Researcher: The target is YjcQ, a protein from Cytobacillus oceanisediminis, and the binder is a nanobody.

The target sequence, which may be a single domain, is: MKNTTGKLKRETRRIANLTRVKKFLGEGKMNRKKLLYSILKEIEQGNEPKQSDYELDDEQWGELAELIRSEGFARNIMIQYADDTVYYVGYHSAKITMSGLEFLEENNAFTKTYKGIKEVRDWLKL

The starting nanobody is: EVQLVESGGGLVQAGGSLRLSCVASGIIVSEVNFAWYRQPPGNERDWVATIGPRGTIYADSVKGRFTVSRDNAKNTLYLQMNSLEPEDTATYYCWDNYDSIWGQGTLVTVSS

Co-folded model of the target and the binder:
């Protein structure tokens, strides 16, 4: 069951959840690897990962997109900036690269616990 | 959950104007980023404009002619299109960035 007490008042709870997810993202490399794995796995499967699946704020969502692009894991990521910070990210046209496929293979142990986008929030808390 | 419904498309002469609407439910339009995209016949979907809490950004091809706005009381986004050209002919889509939800689209046809 998701730890989602903030979802009862959808938009207000969404802001509270984003603050919680921001703290979670900053806790270690394993969380970052899980996020990358999930995003790339969904892109590989022809799905479109979305910000609300991960309950990330704009800053964290943007940092992941920049990392994926700078490492060359996927192409055709829509990234737009306001000043020097990421303002807007979309994966609707994204395509995985050979480097992204290599990342998935190097981290294929996650296949044993990753059950897809509907369970990703619970999976990230493991 | 989140639903977006576009309206306002139609046939218009070159040089004319149309205003498109995107009514949102399940999300508050003032809190997240939204975008307008368009898909010309036989072509890929092109980004038109983005509106979010930090302001509005336009594609170069529509700058000065198109304006995005929102009415928070009606939870509705607008795309005001002026000085329309035949190259603006497309199905126009509203897109919720946070949830990655698309509306059904509304067709705009600009005739010479």
């Amino acid at each position: 069951m998701k730890n989602t007490t903030g979802k009862l008042k959808r938009e207000t709870r969404r802001i509270a959840n984003l603050t919680r997810v921001k703290k979670f993202l900053g806790e270690g490399k394993m969380n970052r690897k899980k996020l990358l794995y999930s995003i790339l796995k969904e892109i590989e499967q022809g799905n479109e990962p979305k910000q609300s699946d991960y309950e990330l704020d704009d800053e964290q969502w943007g940092e992941l997109a920049e990392l994926i692009r700078s490492e060359g894991f996927a192409r055709n990521i829509m990234i737009q900036y306001a000043d020097d910070t990421v303002y807007y990210v979309g994966y609707h046209s994204a395509k995985i690269t050979m480097s992204g496929l290599e990342f998935l293979e190097e981290n294929n142990a996650f296949t044993k616990t990753y059950k897809g986008i509907k369970e990703v929030r619970d999976w990230l808390k493991l | 959950e989140v639903q977006l419904v576009e309206s306002g498309g139609g046939l218009v002469q070159a040089g004319g104007s149309l205003r498109l609407s995107c009514v949102a439910s399940g999300i508050i339009v003032s809190e997240v980023n939204f975008a307008w995209y368009r898909q010309p016949p036989g072509n890929e979907r092109d980004w038109v404009a983005t509106i979010g809490p930090r302001g509005t950004i336009y594609a170069d091809s529509v700058k000065g002619r198109f304006t995005v706005s929102r009415d928070n009381a009606k939870n509705t986004l607008y795309l005001q299109m002026n000085s329309l050209e035949p190259e603006d002919t497309a199905t126009y889509y509203c897109w919720d960035n946070y949830d990655s939800i698309w509306g059904q689209g509304t067709l705009v046809t600009v005739s010479s």

Where does it sit?

Modeller: Numbering sequentially along each chain, it lies across target strands carrying M78, Q80, A82, T85 and Y87 to G90. Nearby are Q51, S52 and D58 in helices, and E48, K50, D83 and H92 in loops. The nanobody's CDR1 and CDR2 meet the tyrosine pair, CDR3 stretches from Y88 to E48 and S52, and the framework covers M78, Q80 and H92. All structures and effects here come from computation, not from experiment.

Researcher: Call the best design so far the template. What does F34L do in the nanobody's CDR1?

Modeller: It is expected to leave affinity about the same, so the template stays. F34 has no lasting contact with the target. The leucine's backbone hydrogen-bonds to target Y88, but framework Y37 loses its bond to target H92, and the two may cancel.

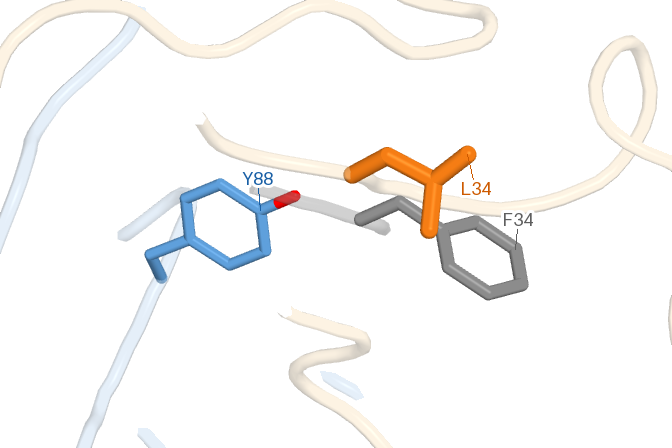
F34L beside target Y88, with the old side chain gray, the new one orange and target residues blue. Each close-up shows one of several predicted models, with close polar atoms joined by dashes; the text follows the consensus of the predictions, so the two can differ.

Researcher: What about Y98L in CDR3?

Modeller: That is expected to reduce affinity, and it is dropped. Y98 rests against target Q51 and S52 and hydrogen-bonds to S52 through its backbone. With leucine, the binder cannot be placed reliably, so the new contacts are unknown. The broad ring may help seat the loop.

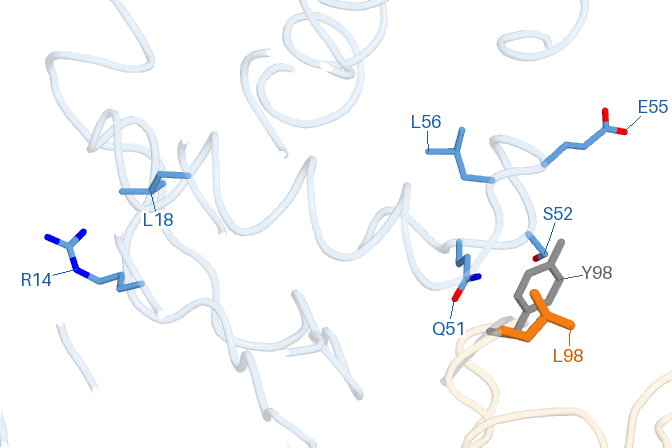
Y98L with target Q51, S52, E55 and L56.

Researcher: And I51V in CDR2 together with N97Q in CDR3?

Modeller: The pair is expected to enhance affinity and becomes the template. Binder residue 51 only grazes target Y87 in either form. N97 lies against target Y88, while the longer glutamine keeps that contact and adds hydrogen bonds to target Q51 and the V89 backbone. Binder R54 also meets A82, though D99 loses its bond to S52. Glutamine's reach is a plausible cause, but neither change is seen alone.

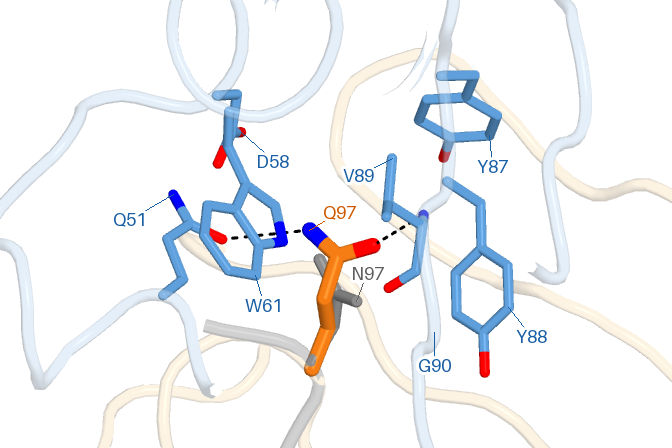
N97Q with target Q51, Y88, V89 and their neighbours.

Researcher: How does Y98F fare?

Modeller: It is expected to reduce affinity, with some doubt, and tyrosine stays. Phenylalanine preserves the packing on target Q51 and S52 and adds a backbone bond to Q51. Binder W95 gains contact with G90, and D99 recovers its bond to S52. These contacts don't explain a loss.

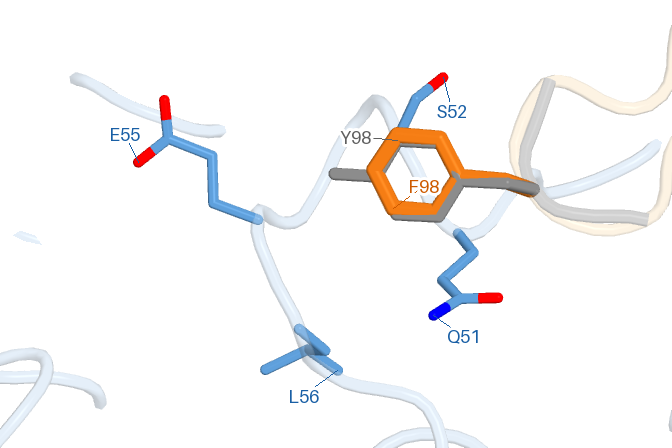
Y98F with target Q51, S52, E55 and L56.

Researcher: What does F34L do on the current template?

Modeller: Here it is expected to enhance affinity, and it is carried forward. Neither side chain holds a contact with the target, but binder W95 settles against G90 and D99 bonds to S52. The effect is presumably indirect, and it depends on background, since the same change is neutral in the starting design.

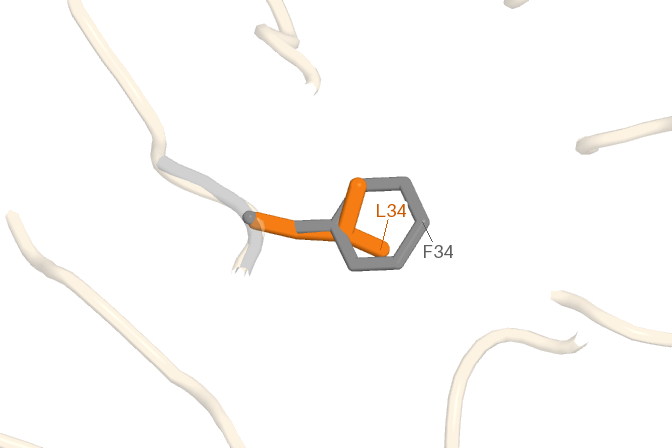
F34L, with no target residue near enough to be drawn.

Researcher: What happens with W95Y in CDR3?

Modeller: A large reduction in affinity is expected, so tryptophan remains. W95 covers target Y88 and G90. Tyrosine keeps Y88 and bonds to target E48, but leaves G90, while binder S100 loses its own bond to E48. Glycine has no side chain, and the wider tryptophan ring probably fills the space above it better.

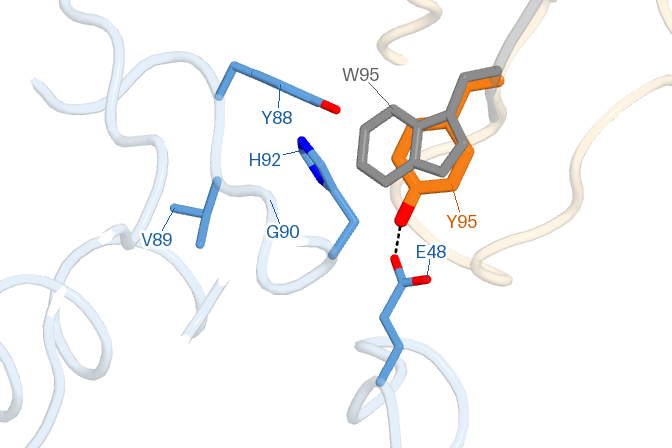
W95Y with target E48, Y88, G90 and H92.

Researcher: And Y98D?

Modeller: This variant is expected to reduce affinity sharply and is set aside. Y98's packing and backbone bonds at target Q51 and S52 disappear, and aspartate only brushes K50 and Y88. The binder shifts: I57 meets A82, but N33 loses its bond to Y87, and Y37 its bonds to Y88 and H92. A short, charged side chain seems a poor substitute for the ring.

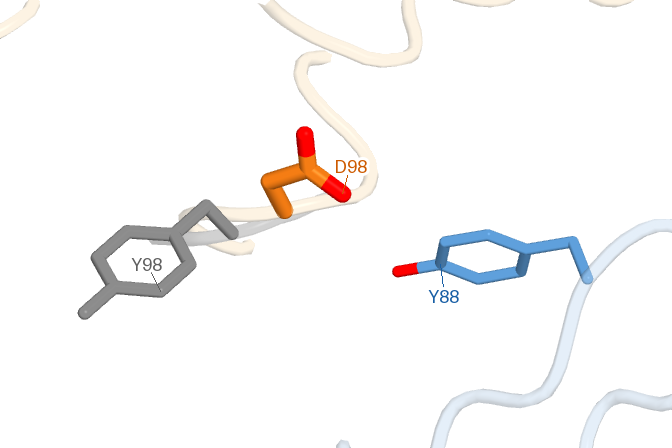
Y98D near target Y88, with the old binder laid onto the new pose.

Researcher: What about its neighbour, D99H?

Modeller: Affinity is expected to hold roughly steady, and the template is unchanged. D99 hydrogen-bonds to target S52, whereas histidine just skims K50 and S52. Binder Y98 also loses its backbone bond to Q51. Neither bond appears essential.

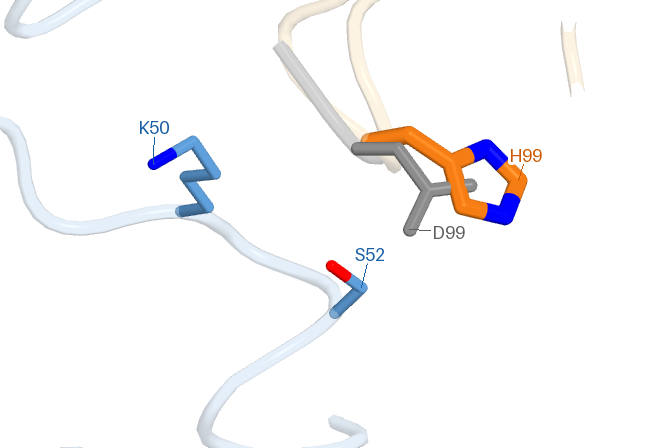
D99H with target K50 and S52.

Researcher: And D99A?

Modeller: Alanine is expected to reduce affinity, so aspartate stays. It too gives up the S52 bond and hardly reaches K50 or S52. Since histidine loses that bond without penalty, the bond alone cannot explain this. A polar side chain may simply suit these polar neighbours better.

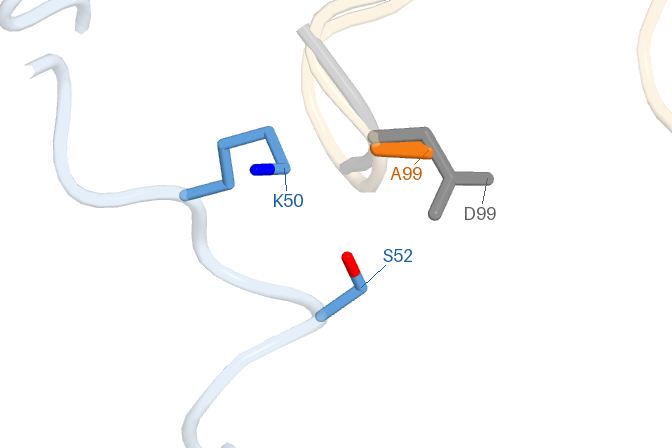
D99A with target K50 and S52.

Researcher: What does R54A do in CDR2?

Modeller: It is expected to reduce affinity greatly and is not kept. R54 lies along target A82 and Y87 and hydrogen-bonds to T85 and the backbones of A82 and V86. Alanine retains only a faint touch on A82. It removes both packing and bonds, so this variant cannot tell which matters.

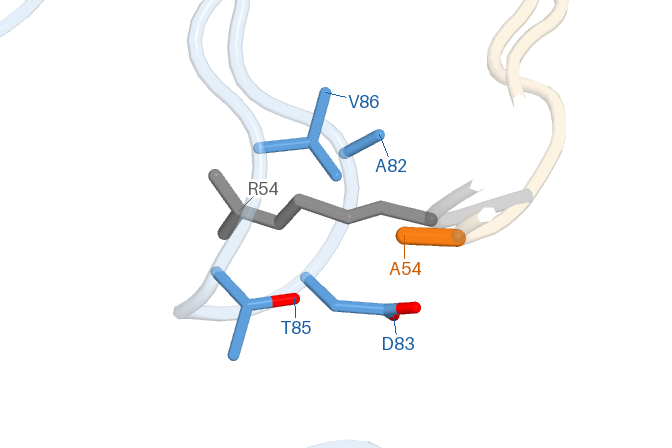
R54A with target A82, D83, T85 and V86, the old binder laid onto the new pose.

Researcher: And T50A, also in CDR2?

Modeller: Enhanced affinity is expected, making this the new template. T50 presses on target Y87 and Y88 with no hydrogen bond in the outgoing template, and alanine touches Y88 alone. Removing an unpaired hydroxyl, or a little bulk, may let the binder sit more comfortably against the rings.

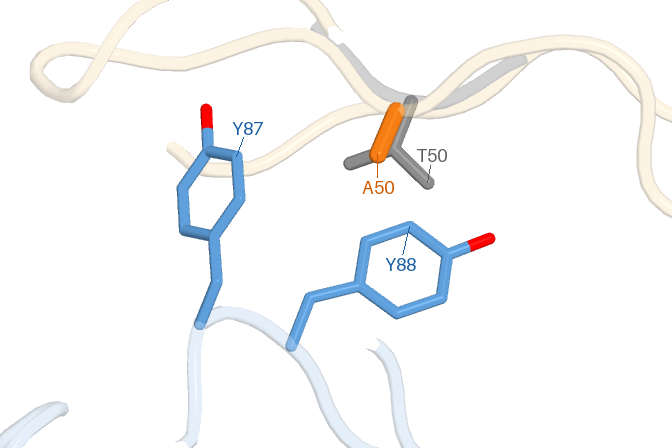
T50A with target Y87 and Y88.

Researcher: What about G55L in the same loop?

Modeller: That is expected to reduce affinity severely, and glycine is retained. G55 bonds to target Y87 through its backbone. Leucine keeps the bond and leans on Y87, but binder R54 loses its contact with that ring. The new bulk may crowd R54 out, or the loop may need a backbone shape that glycine adopts most easily.

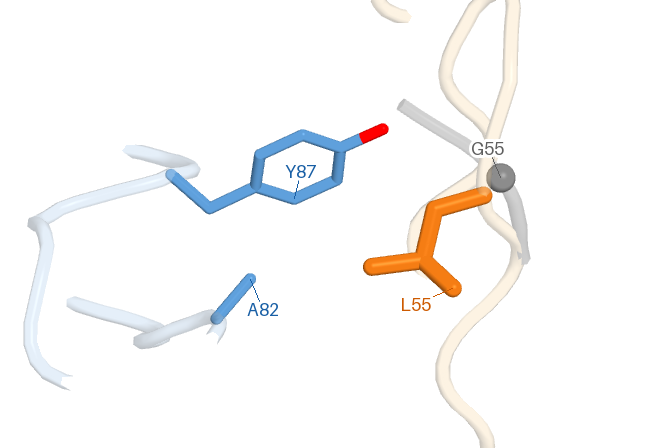
G55L with target A82 and Y87, the old binder laid onto the new pose.

Researcher: How does N33T fare in CDR1?

Modeller: A steep reduction in affinity is expected, so the template stands. N33 hydrogen-bonds to the backbone of target Y87, while threonine bonds to target D58 instead. Framework Y37 gains contact with Y88, but both it and W102 let go of H92. The new bond apparently cannot replace an anchor on the strand.

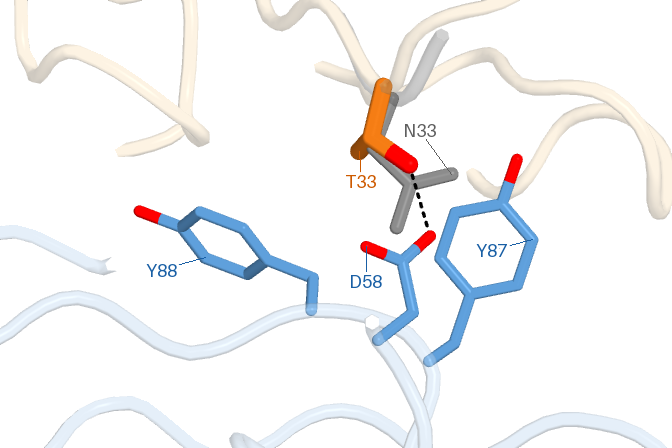
N33T with target D58, Y87 and Y88.

Researcher: What about G52D in CDR2 together with S100T in CDR3?

Modeller: Together they are expected to reduce affinity heavily, and neither is kept. G52's backbone bonds to target Y87, and S100 bonds to E48 and rests on K50. The variant takes a different pose, with aspartate against target M78 and bonded to H92 and S93, and threonine without a stable partner. The blame cannot be divided between the changes.

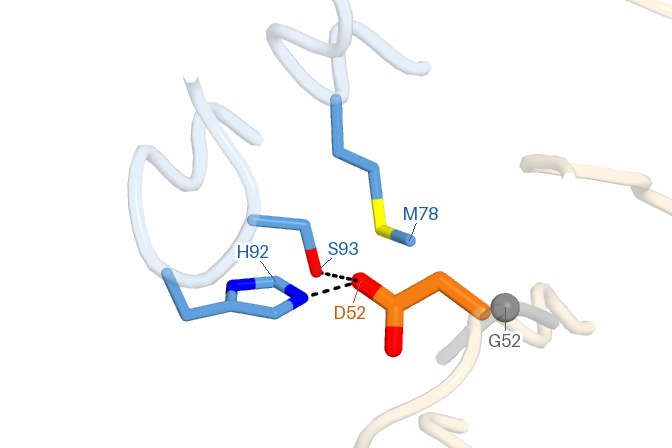
G52D with target M78, H92 and S93, the old binder laid onto the new pose.

Researcher: And N33G?

Modeller: Glycine is expected to reduce affinity by a wide margin, so asparagine stays. The bond to the target's Y87 backbone vanishes and nothing replaces it. With the threonine result, this suggests that asparagine's amide has the right length and geometry for the strand.

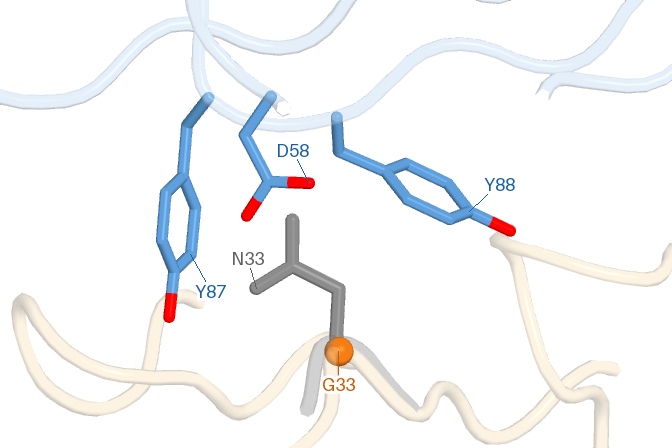
N33G with target D58, Y87 and Y88.

Researcher: What does S100R do?

Modeller: It is expected to reduce affinity substantially and is discarded. Serine bonds to target E48 beside K50. Arginine lies against both and bonds to the E48 backbone, but brings its positive charge close to K50's. Binder W95 loses G90, and Y37 and W102 lose H92. Repulsion and bulk may both unsettle this side of the interface.

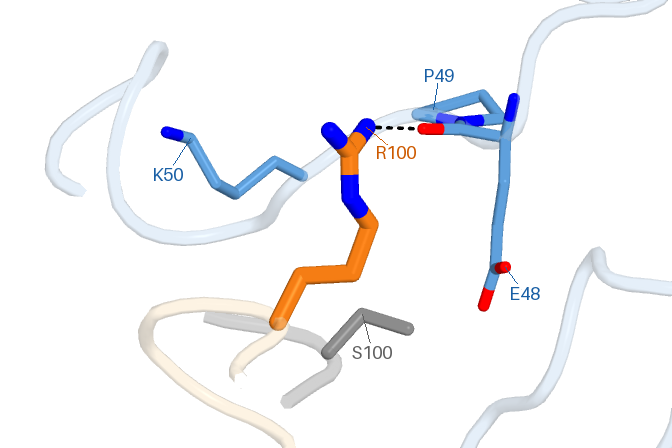
S100R with target E48, P49 and K50.

Researcher: And R54M?

Modeller: Little change in affinity is expected, and the template keeps arginine. Methionine gives up the hydrogen bonds to target A82, T85 and V86, yet still lies on Y87 and also covers A82, while binder W95 gains M78. Set beside alanine, this suggests that a long side chain's packing matters more here than charge.

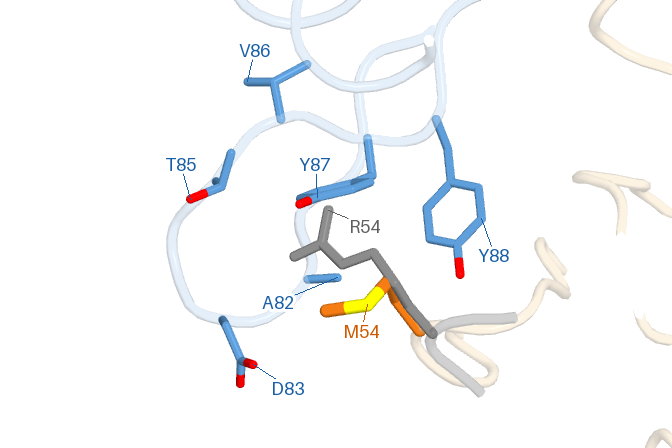
R54M with target A82, T85, V86 and Y87.

Researcher: What about I57V in CDR2?

Modeller: Valine is expected to enhance affinity and joins the template. I57 touches target Q80 and Y87, while the shorter valine touches Q80 and Y88. Binder R54 gains contact with A82 and a salt bridge to D83, and W95 reaches M78. Trimming one carbon may let the surrounding residues settle more closely.

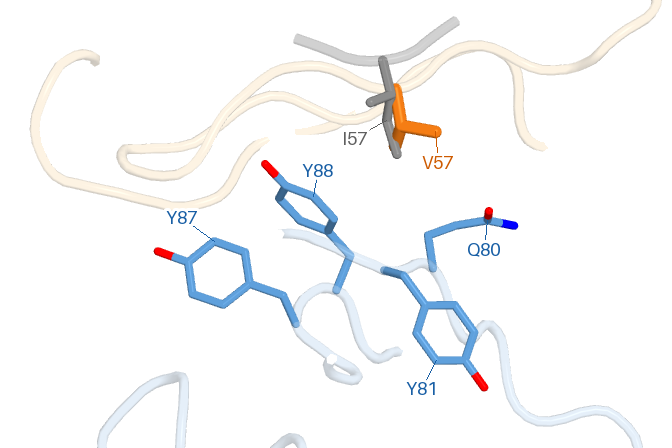
I57V with target Q80, Y81, Y87 and Y88.

Researcher: And V51Y in the nanobody?

Modeller: Affinity is expected to be essentially unchanged, so valine stays. Both side chains only graze target Y88, which suggests that this position contributes little directly.

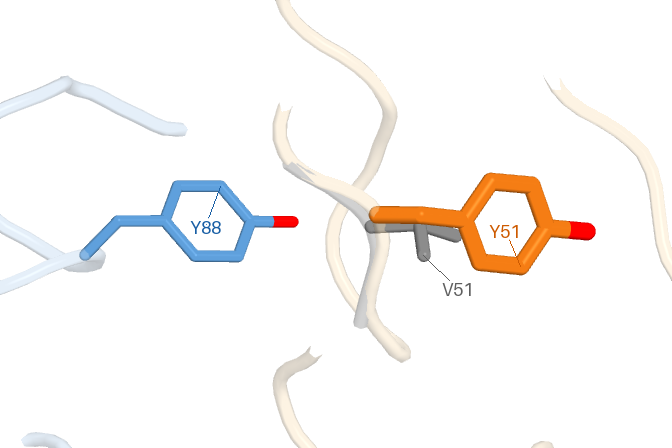
V51Y beside target Y88.

Researcher: Which design comes out best overall?

Modeller: The one carrying F34L, T50A, I51V, I57V and N97Q. It is expected to have far greater affinity than the start, and its interface is modelled with confidence.

Its sequence is: EVQLVESGGGLVQAGGSLRLSCVASGIIVSEVNLAWYRQPPGNERDWVAAVGPRGTVYADSVKGRFTVSRDNAKNTLYLQMNSLEPEDTATYYCWDQYDSIWGQGTLVTVSS

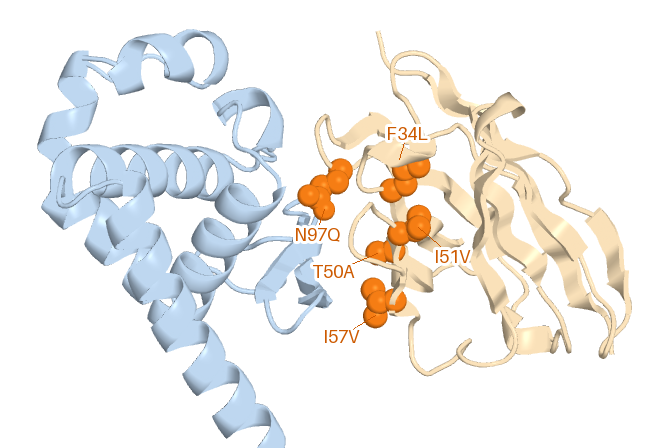
The final complex, with the target pale blue, the binder pale orange and side chains that differ from the start as orange spheres.

Researcher: So what does this target want from a binder?

Modeller: The predictions favor a close fit around target Y87 and Y88. That means asparagine at binder position 33 to bond to the strand's backbone, small alanine and valine at 50 and 57, and glycine at 55. Glycine at 52 also bonds to these tyrosines, though it is never changed alone. Position 54 needs a long side chain over A82 and Y87, with arginine or methionine serving. Leucine at 34 seems to help indirectly.

In CDR3, they favor tryptophan at 95 over target M78 and G90, tyrosine at 98 against Q51 and S52, a polar residue at 99, and serine at 100 beside E48. Glutamine at 97 links Q51 to the strand, although its predicted benefit comes paired with I51V.

They argue against bulk at 55, alanine at 54 or 99, threonine or glycine at 33, a smaller ring at 95, non-aromatic residues at 98, and a large positive side chain beside target K50. A new hydrogen bond is no guarantee of better predicted affinity, especially when existing contacts are lost to make it.